Mutating a nanobody against bacteriophage HK97 gp10

The starting design is a nanobody that sits against gp10, a tail component of bacteriophage HK97, using its three CDR loops and part of its framework. All structures and binding effects described here come from computation, and none has been measured.

Target sequence: MTDCAKVFETALAAGNAALEAAKPTPMTVVGGGERYFVSEGACGFAWVAFKGNTKFGRWAKKVGVARAAYPTGMQYWVSQGGQSVDRKEAFARAFAAVLNSNGIEAYANYRMD

Starting nanobody: QVQLQESGGGLVQAGGSLRLSCAASGSIFSINEMGWYRQAPGKQRELVAAIYSGGYTYYANSVKGRFTISRDNAANTVYLQMNSLKPEDTAVYYCNVLYYSSRGIYYDYWGQGTQVTVSS

Computed backbone of the complex, before any changes:
């Protein structure tokens, strides 16, 4: 396993642990005159943005674990966590933390909806 | 719109084998990664194995050496060969496809799941 692959798999493990431990904030959604309780919280998306002009960034693009983002950098898209933006954000933050601790500038991002 | 169809699940004795298949159909532009997730009751869905566009494969530690992921790019089909099955492999297995469209949009598609039950 290459150093880059080891970093990636360490980041996945950290992300999965954080996702499992997450406690989404429940919410009430009003639609069509009714109230709905959503125990897993808001739906949404998350991703990790990181520098593409690094050894890790070039490796990630080459092997396809991440894609180039517009206008710059790389994105790892979080498929884990069902629809819960809170769980996905927890994954993304822990994943990004591993990258940063390995000298790879990275940011967790999320968006409801 | 992409549709995923899983097959190959079932009931099997511990030590046995199953082969899961997942075929992607519909409006497909390009496939970035294909993978298998599983979810046991009361647990979060976990990544079991993935195969990426550049040929890199990932396996969860719990399945390394027992499971093999492969794909047929011409058929947009991914396979999971599961050998030496254990009761702890019991779960609903979901196919996942993540791809990047020509418009720069990610598409994250899931199958309906196929039950794998391993009896002791």
């Amino acid at each position: 396993m290459t150093d880059c692959a080891k970093v990636f798999e360490t980041a996945l493990a950290a992300g999965n642990a954080a996702l499992e431990a997450a406690k989404p904030t429940p919410m009430t959604v009003v639609g069509g005159g009714e109230r709905y309780f959503v125990s897993e919280g808001a739906c949404g998306f998350a991703w990790v943005a990181f520098k593409g002009n690094t050894k890790f960034g070039r490796w990630a693009k080459k092997v396809g674990v991440a894609r180039a983002a517009y206008p710059t950098g790389m994105q790892y898209w979080v498929s884990q966590g069902g629809q819960s933006v809170d769980r996905k954000e927890a994954f993304a933050r822990a994943f990004a933390a591993v990258l940063n601790s390995n000298g790879i500038e990275a940011y967790a991002n999320y968006r409801m909806d | 719109q992409v549709q995923l169809q899983e097959s190959g699940g079932g009931l099997v004795q511990a030590g046995g084998s199953l082969r899961l298949s997942c075929a992607a159909s519909g409006s497909i532009f390009s496939i970035n990664e294909m993978g298998w997730y599983r979810q046991a009751p009361g647990k979060q869905r976990e990544l079991v194995a993935a195969i990426y566009s550049g040929g890199y494969t990932y396996y969860a530690n719990s399945v390394k050496g027992r499971f093999t992921i492969s794909r047929d790019n011409a058929a947009n089909t991914v396979y999971l060969q599961m050998n030496s099955l254990k009761p702890e492999d019991t779960a609903v297995y979901y196919c996942n496809v993540l791809y990047y469209s020509s418009r720069g949009i990610y598409y994250d598609y899931w199958g309906q799941g196929t039950q794998v039950t391993v009896s002791s």

Residues are numbered sequentially along each chain, without an antibody numbering scheme. The nanobody's CDR2 lies on a largely helical patch that includes target Phe8, Glu9, Leu12, Trp59 and Val63. CDR3 meets the target's strand residues Arg67 and Trp77 and its loop residue Ser79, while the framework reaches target Leu19, Glu20, Gln80 and Arg87. Each candidate mutates the current lead, the best nanobody so far, and is compared with it.

1. Is predicted binding lower or higher after mutating tyrosine 106 to leucine and aspartate 108 to glutamate, both in CDR3? Result: Higher. Tyr106 rested against target Arg67, Gln75 and Trp77, whereas Leu106 keeps only Trp77. Asp108 hydrogen-bonded to target Ser79, and Glu108 bonds to both Ser79 and Trp77. Its extra reach may help, but neither mutation can be credited alone. Both enter the current lead.

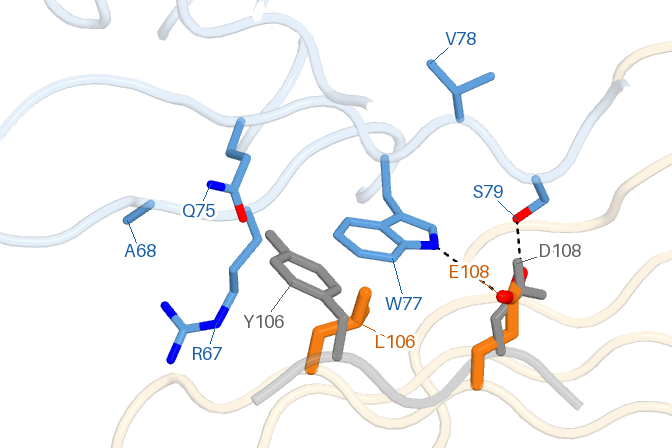
Leu106 and Glu108 near target Arg67, Trp77 and Ser79, with old side chains gray, new ones orange and target residues blue. Here and below, any dashes link polar atoms that lie close in one sampled model; the text goes by what most predictions agree on, which may be fewer bonds.

2. Weaker or stronger in the model: the nanobody with CDR2 tyrosine 58 changed to asparagine? Result: Much weaker. Tyr58 lay against Glu9 and Leu12 on a target helix, and the candidate has no reliable pose. A small amide probably cannot cover the surface that the ring did.

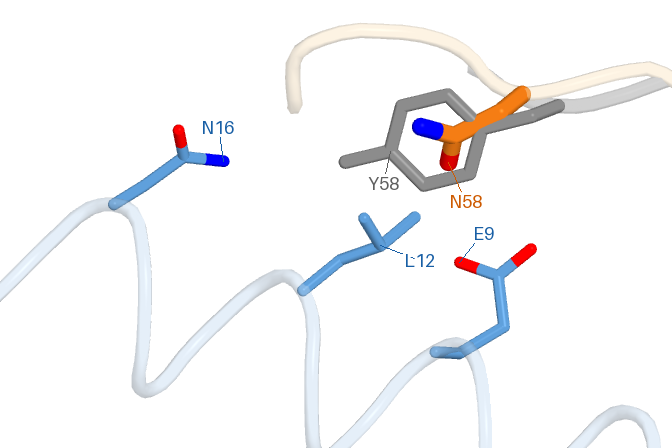
Tyrosine 58 to asparagine, beside target Glu9, Leu12 and Asn16.

3. Is the candidate with CDR1 glutamate 33 changed to asparagine predicted to bind more strongly than the current lead? Result: Yes, more strongly. Glu33 had no lasting target contact, while Asn33 hydrogen-bonds to the backbone of Gly64 in a target loop. An amide can donate a hydrogen bond where a charged carboxylate cannot, which may explain the gain. Asn33 is carried forward.

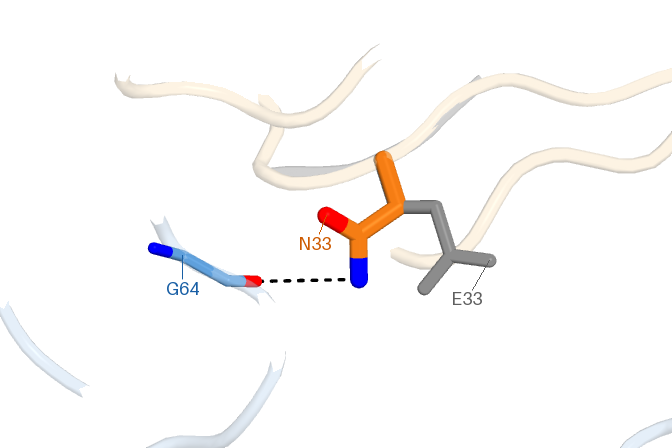
Glutamate 33 to asparagine, beside target Gly64.

4. Which word fits the predicted binding after CDR3 isoleucine 105 becomes threonine: stronger or weaker? Result: Neither; about equal. Neither residue holds a contact with the target, so the added polarity seems to matter little. The current lead keeps Ile105.

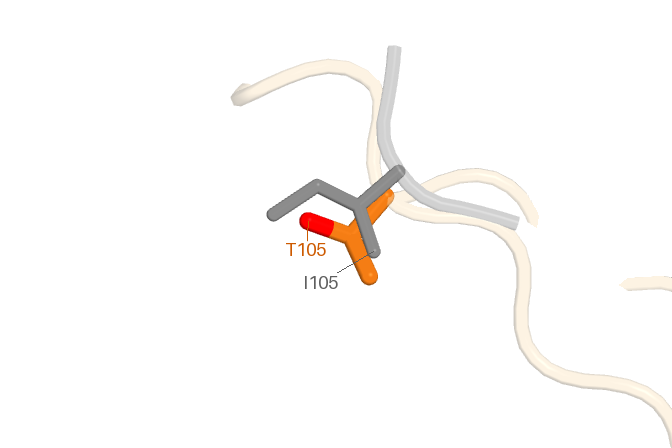
Isoleucine 105 to threonine, with no target residue near enough to draw.

5. Is computed binding lower or higher after mutating CDR2 tyrosine 56 to aspartate and CDR3 tyrosine 100 to serine? Result: Far lower. Tyr56 nestled among target Ala5, Phe8, Trp59, Val63 and Val65 and hydrogen-bonded to Glu9, while Tyr100 leaned on target Arg67. The candidate cannot be placed with confidence. A carboxylate seems ill suited to a hydrophobic patch beside a glutamate, though the loss of either ring could be responsible.

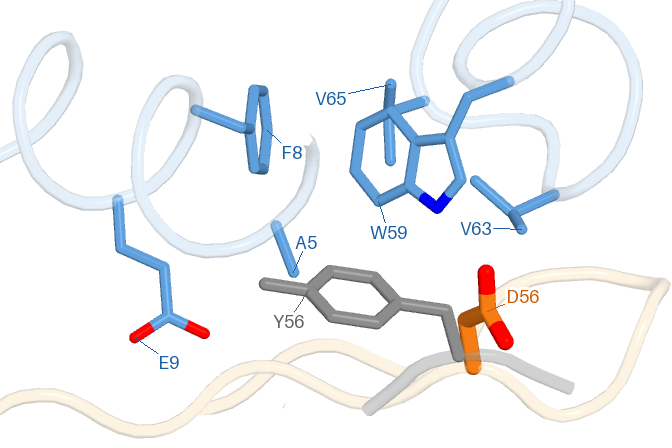
Tyrosine 56 to aspartate, overlaid on the earlier pose near target Phe8, Glu9 and Trp59.

6. Weaker or stronger, as predicted: the nanobody with CDR1 asparagine 32 changed to histidine? Result: Neither. In the current lead, Asn32 only grazes target Gly64, and His32 makes no consistent contact. There is apparently little to lose, and Asn32 stays.

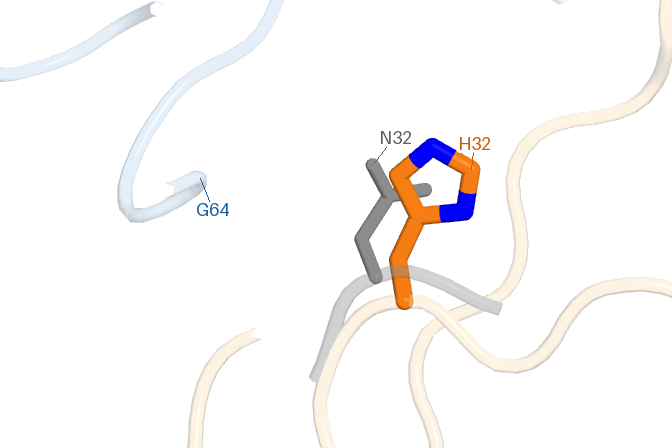
Asparagine 32 to histidine, near target Gly64.

7. Is the candidate with CDR3 glycine 104 changed to aspartate expected to bind more strongly than the current lead? Result: No, more weakly. Gly104 brushed target Arg67, but Asp104 forms no salt bridge with it, nor any other stable contact. Packing is also lost between Tyr100 and target Arg67, Leu106 and target Trp77, and Tyr56 and target Ala5. Replacing the flexible glycine may reshape the loop.

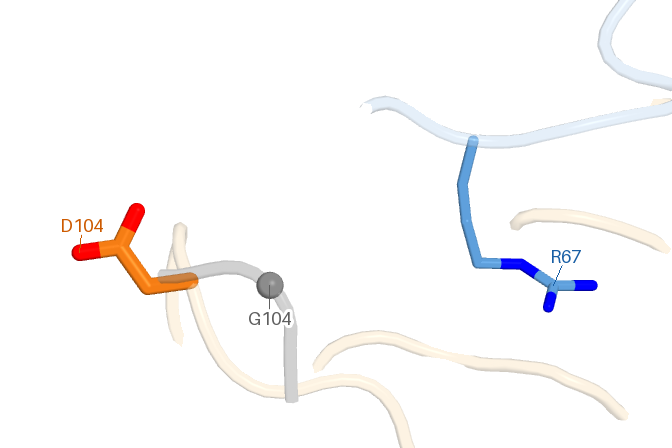
Glycine 104 to aspartate, near target Arg67.

8. Which word fits the modelled binding after CDR3 glutamate 108 becomes leucine: stronger or weaker? Result: Weaker, by a wide margin. Glu108 hydrogen-bonded to target Trp77 and Ser79, and no dependable pose remains. Leucine's side chain cannot make such bonds, suggesting that this spot needs a polar partner.

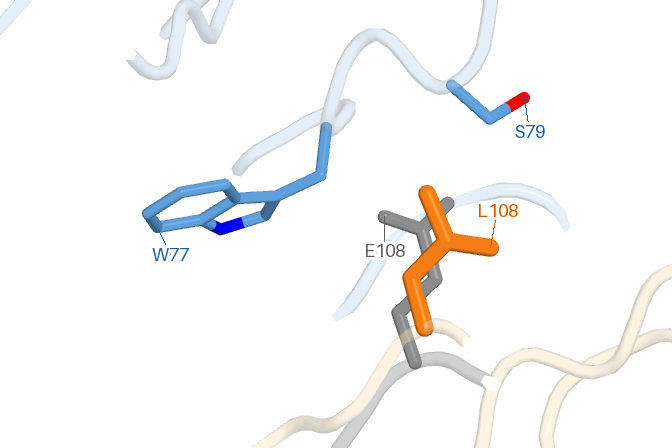
Glutamate 108 to leucine, beside target Trp77 and Ser79.

9. Is predicted binding lower or higher after mutating CDR2 tyrosine 52 to aspartate? Result: Much lower. Tyr52 covered target Phe8, Gly64 and Val65, and the candidate's placement is uncertain. A short, charged side chain is probably a poor substitute on this nonpolar surface.

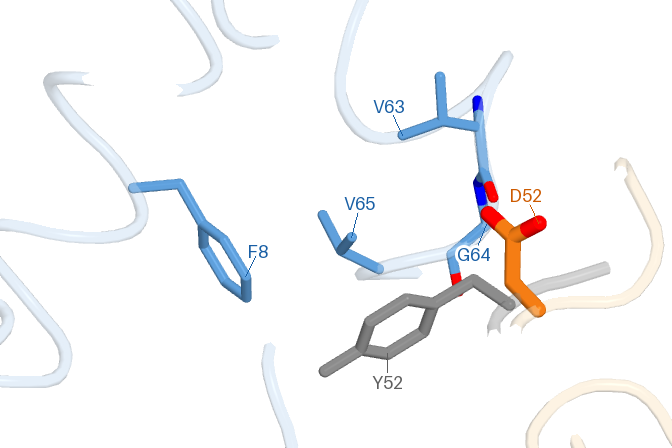
Tyrosine 52 to aspartate, overlaid on the earlier pose near target Phe8, Gly64 and Val65.

10. Weaker or stronger in the model: the nanobody with CDR2 tyrosine 58 changed to asparagine and CDR3 glutamate 108 to serine? Result: Far weaker. This removes the ring lying on target Glu9 and Leu12 and the carboxylate bonded to target Trp77 and Ser79, leaving no trustworthy pose. Asn58 alone was already very damaging, so the serine's effect cannot be judged.

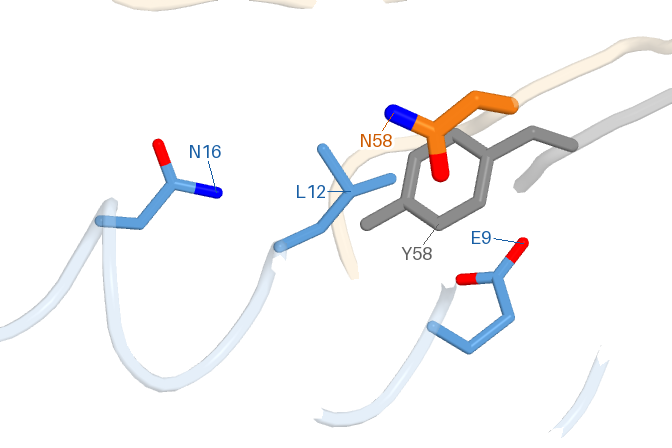
Tyrosine 58 to asparagine in the double mutant, beside target Glu9, Leu12 and Asn16.

11. Is the candidate with CDR3 leucine 98 changed to phenylalanine predicted to bind more strongly than the current lead? Result: No, more weakly. Leu98 touched target Trp77, and Phe98 makes no steady contact. The framework contacts also change: Gln44 trades a hydrogen bond to target Arg87 for a backbone bond to target Glu20, and Arg45 gains packing and a backbone bond with target Gly81. The larger ring may fit poorly and nudge the nanobody aside.

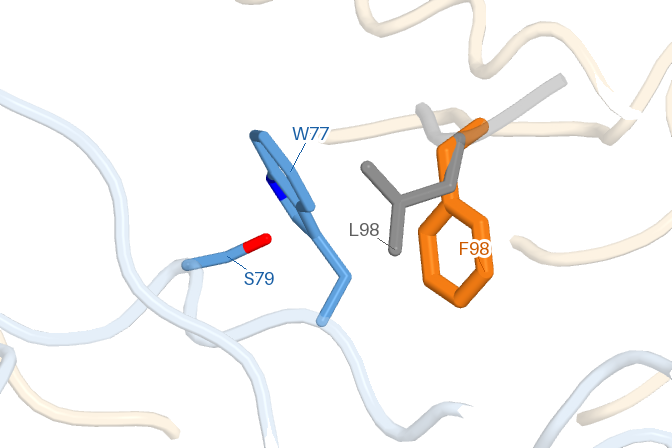
Leucine 98 to phenylalanine, near target Trp77 and Ser79.

12. Which word fits the expected binding after CDR2 glycine 55 becomes leucine: stronger or weaker? Result: Much weaker. Gly55 only skimmed target Val63, so direct contact hardly explains why the candidate lacks a credible pose. Glycine may allow a turn that positions its neighbours, Tyr56 and Gly54, the latter bonded to the backbone of target Val63.

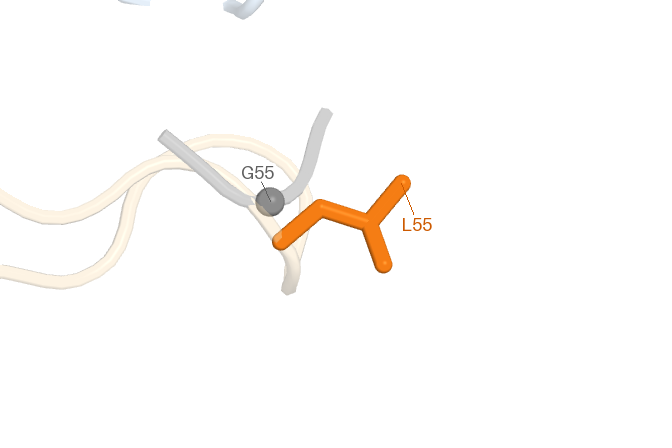
Glycine 55 to leucine, with the candidate overlaid on the earlier pose.

13. Is computed binding lower or higher after mutating tyrosine 52 to threonine and tyrosine 56 to asparagine, both in CDR2? Result: Far lower. Together the rings covered the patch around target Phe8, Trp59, Val63 and Val65, and no pose is well supported without them. Both replacements are neutral, so lost bulk, and not just added charge, seems to matter here. Their separate shares are unknown.

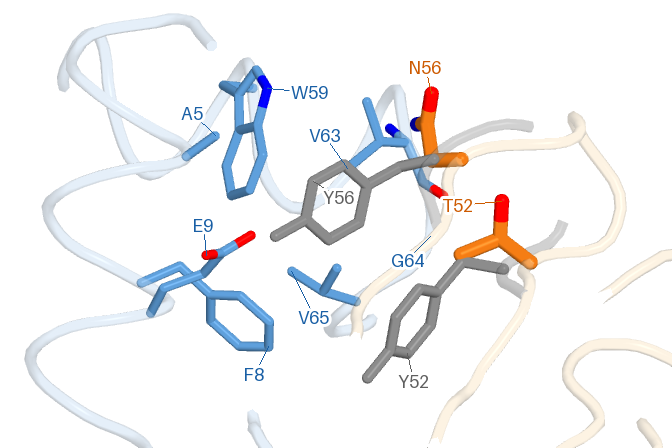
Thr52 and Asn56 overlaid on the earlier pose, near target Phe8, Glu9, Trp59 and Val65.

14. Weaker or stronger, as predicted: the nanobody with tyrosine 100 changed to glutamine and leucine 106 to isoleucine, both in CDR3? Result: Weaker. Gln100 keeps the tyrosine's contact with target Arg67 and adds a hydrogen bond to the backbone of target Ala68. Ile106 keeps target Trp77 and also reaches Arg67. These extra contacts do not explain the decline. A flat ring may suit arginine better, but neither mutation is tested alone.

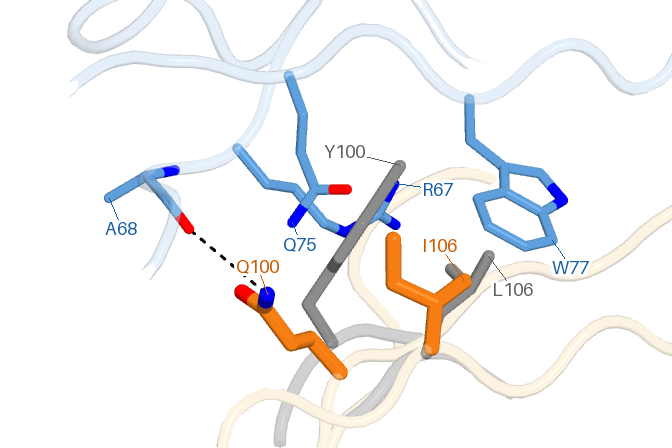
Gln100 and Ile106, beside target Arg67, Ala68 and Trp77.

15. Is the candidate with CDR3 glycine 104 changed to leucine expected to bind more strongly than the current lead? Result: No, more weakly. Leu104 loses the glycine's light touch on target Arg67. Leu106 gains contact with that arginine, while Tyr56 loses target Ala5. Since acidic and hydrophobic replacements both hurt, the loop probably benefits from glycine's small size or flexibility.

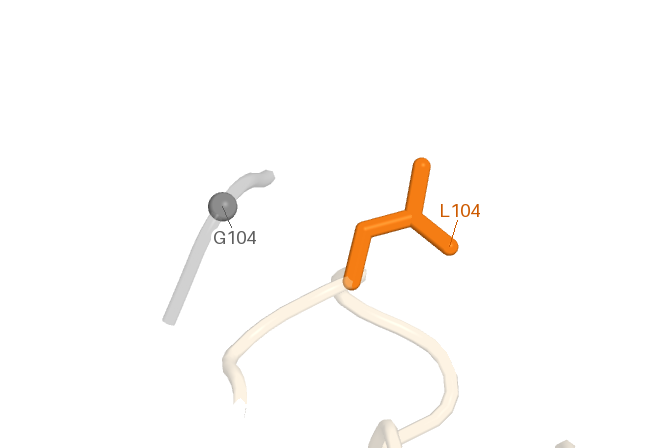
Glycine 104 to leucine, with the old nanobody overlaid on the new pose.

16. Which word fits the modelled binding after CDR2 tyrosine 58 becomes glutamate: stronger or weaker? Result: Far weaker. The ring that lay on target Glu9 and Leu12 is gone, and the pose is unresolved. Repulsion from Glu9 could contribute, but neutral asparagine also did badly, so lost ring packing is the likelier shared cause.

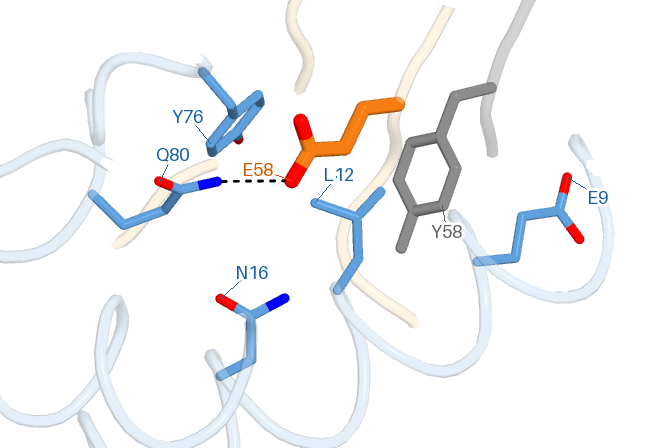
Tyrosine 58 to glutamate, near target Glu9, Leu12 and Gln80.

17. Is predicted binding lower or higher after mutating CDR1 isoleucine 31 to threonine? Result: Higher. Neither residue makes steady target contact. In the framework, Lys43 now touches target Glu20, Gln44 swaps its bond to target Arg87 for a backbone bond to Glu20, and Arg45 bonds to the backbone of target Gly81. Leu98 loses target Trp77. Similar shifts accompanied the unfavorable Phe98, so the contacts leave this gain unexplained. Thr31 is carried forward.

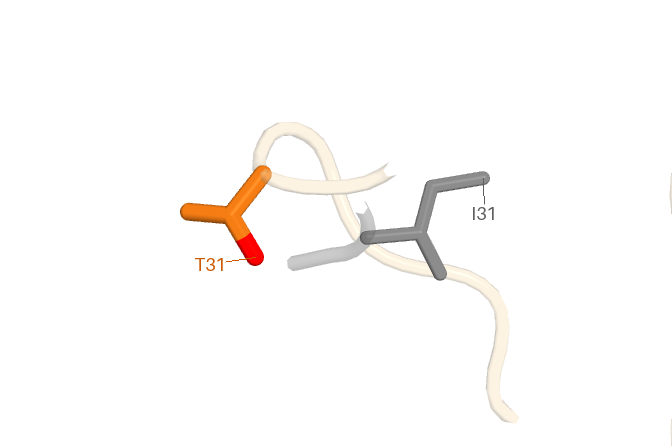
Isoleucine 31 to threonine, with the old nanobody overlaid on the new pose.

Candidate 17 is the best design overall, combining Thr31, Asn33, Leu106 and Glu108. It is predicted to bind far better than the start, with a confidently modelled interface.

Final nanobody: QVQLQESGGGLVQAGGSLRLSCAASGSIFSTNNMGWYRQAPGKQRELVAAIYSGGYTYYANSVKGRFTISRDNAANTVYLQMNSLKPEDTAVYYCNVLYYSSRGILYEYWGQGTQVTVSS

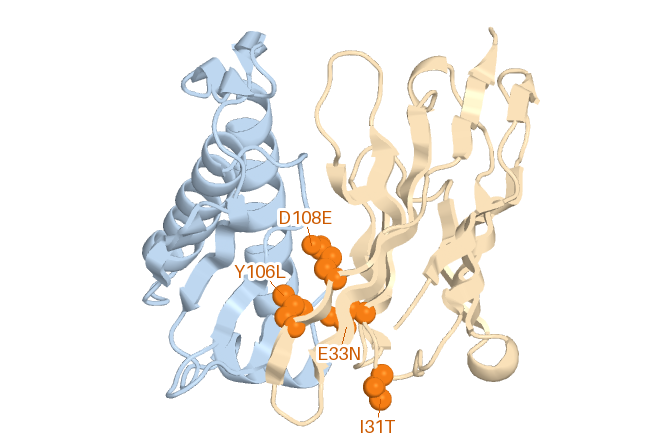
The final complex, with the target pale blue, the nanobody pale orange and side chains that differ from the start as orange spheres.

Against this target, the predictions favor aromatic rings in CDR2: Tyr52 on target Gly64 and Val65, Tyr56 in the patch around target Phe8 and Trp59, and Tyr58 on target Glu9 and Leu12. Every candidate that puts a polar or acidic non-aromatic residue at these positions fares far worse, although position 56 is only ever changed alongside another.

They also favor well-placed hydrogen bonds, from Asn33 to the backbone of target Gly64 and from Glu108 to target Trp77 and Ser79. Tyr100 on target Arg67 and Leu106 on target Trp77 supply CDR3 packing, though the evidence for each comes from paired mutations. The framework contacts, including the salt bridge between Lys64 and target Glu9, are never tested directly.

Finally, the predictions favor keeping glycine at 55 and 104, and avoiding phenylalanine at 98 and leucine at 108. Positions 32 and 105 tolerate the changes tried, and threonine is preferred to isoleucine at 31 despite making no steady contact with the target.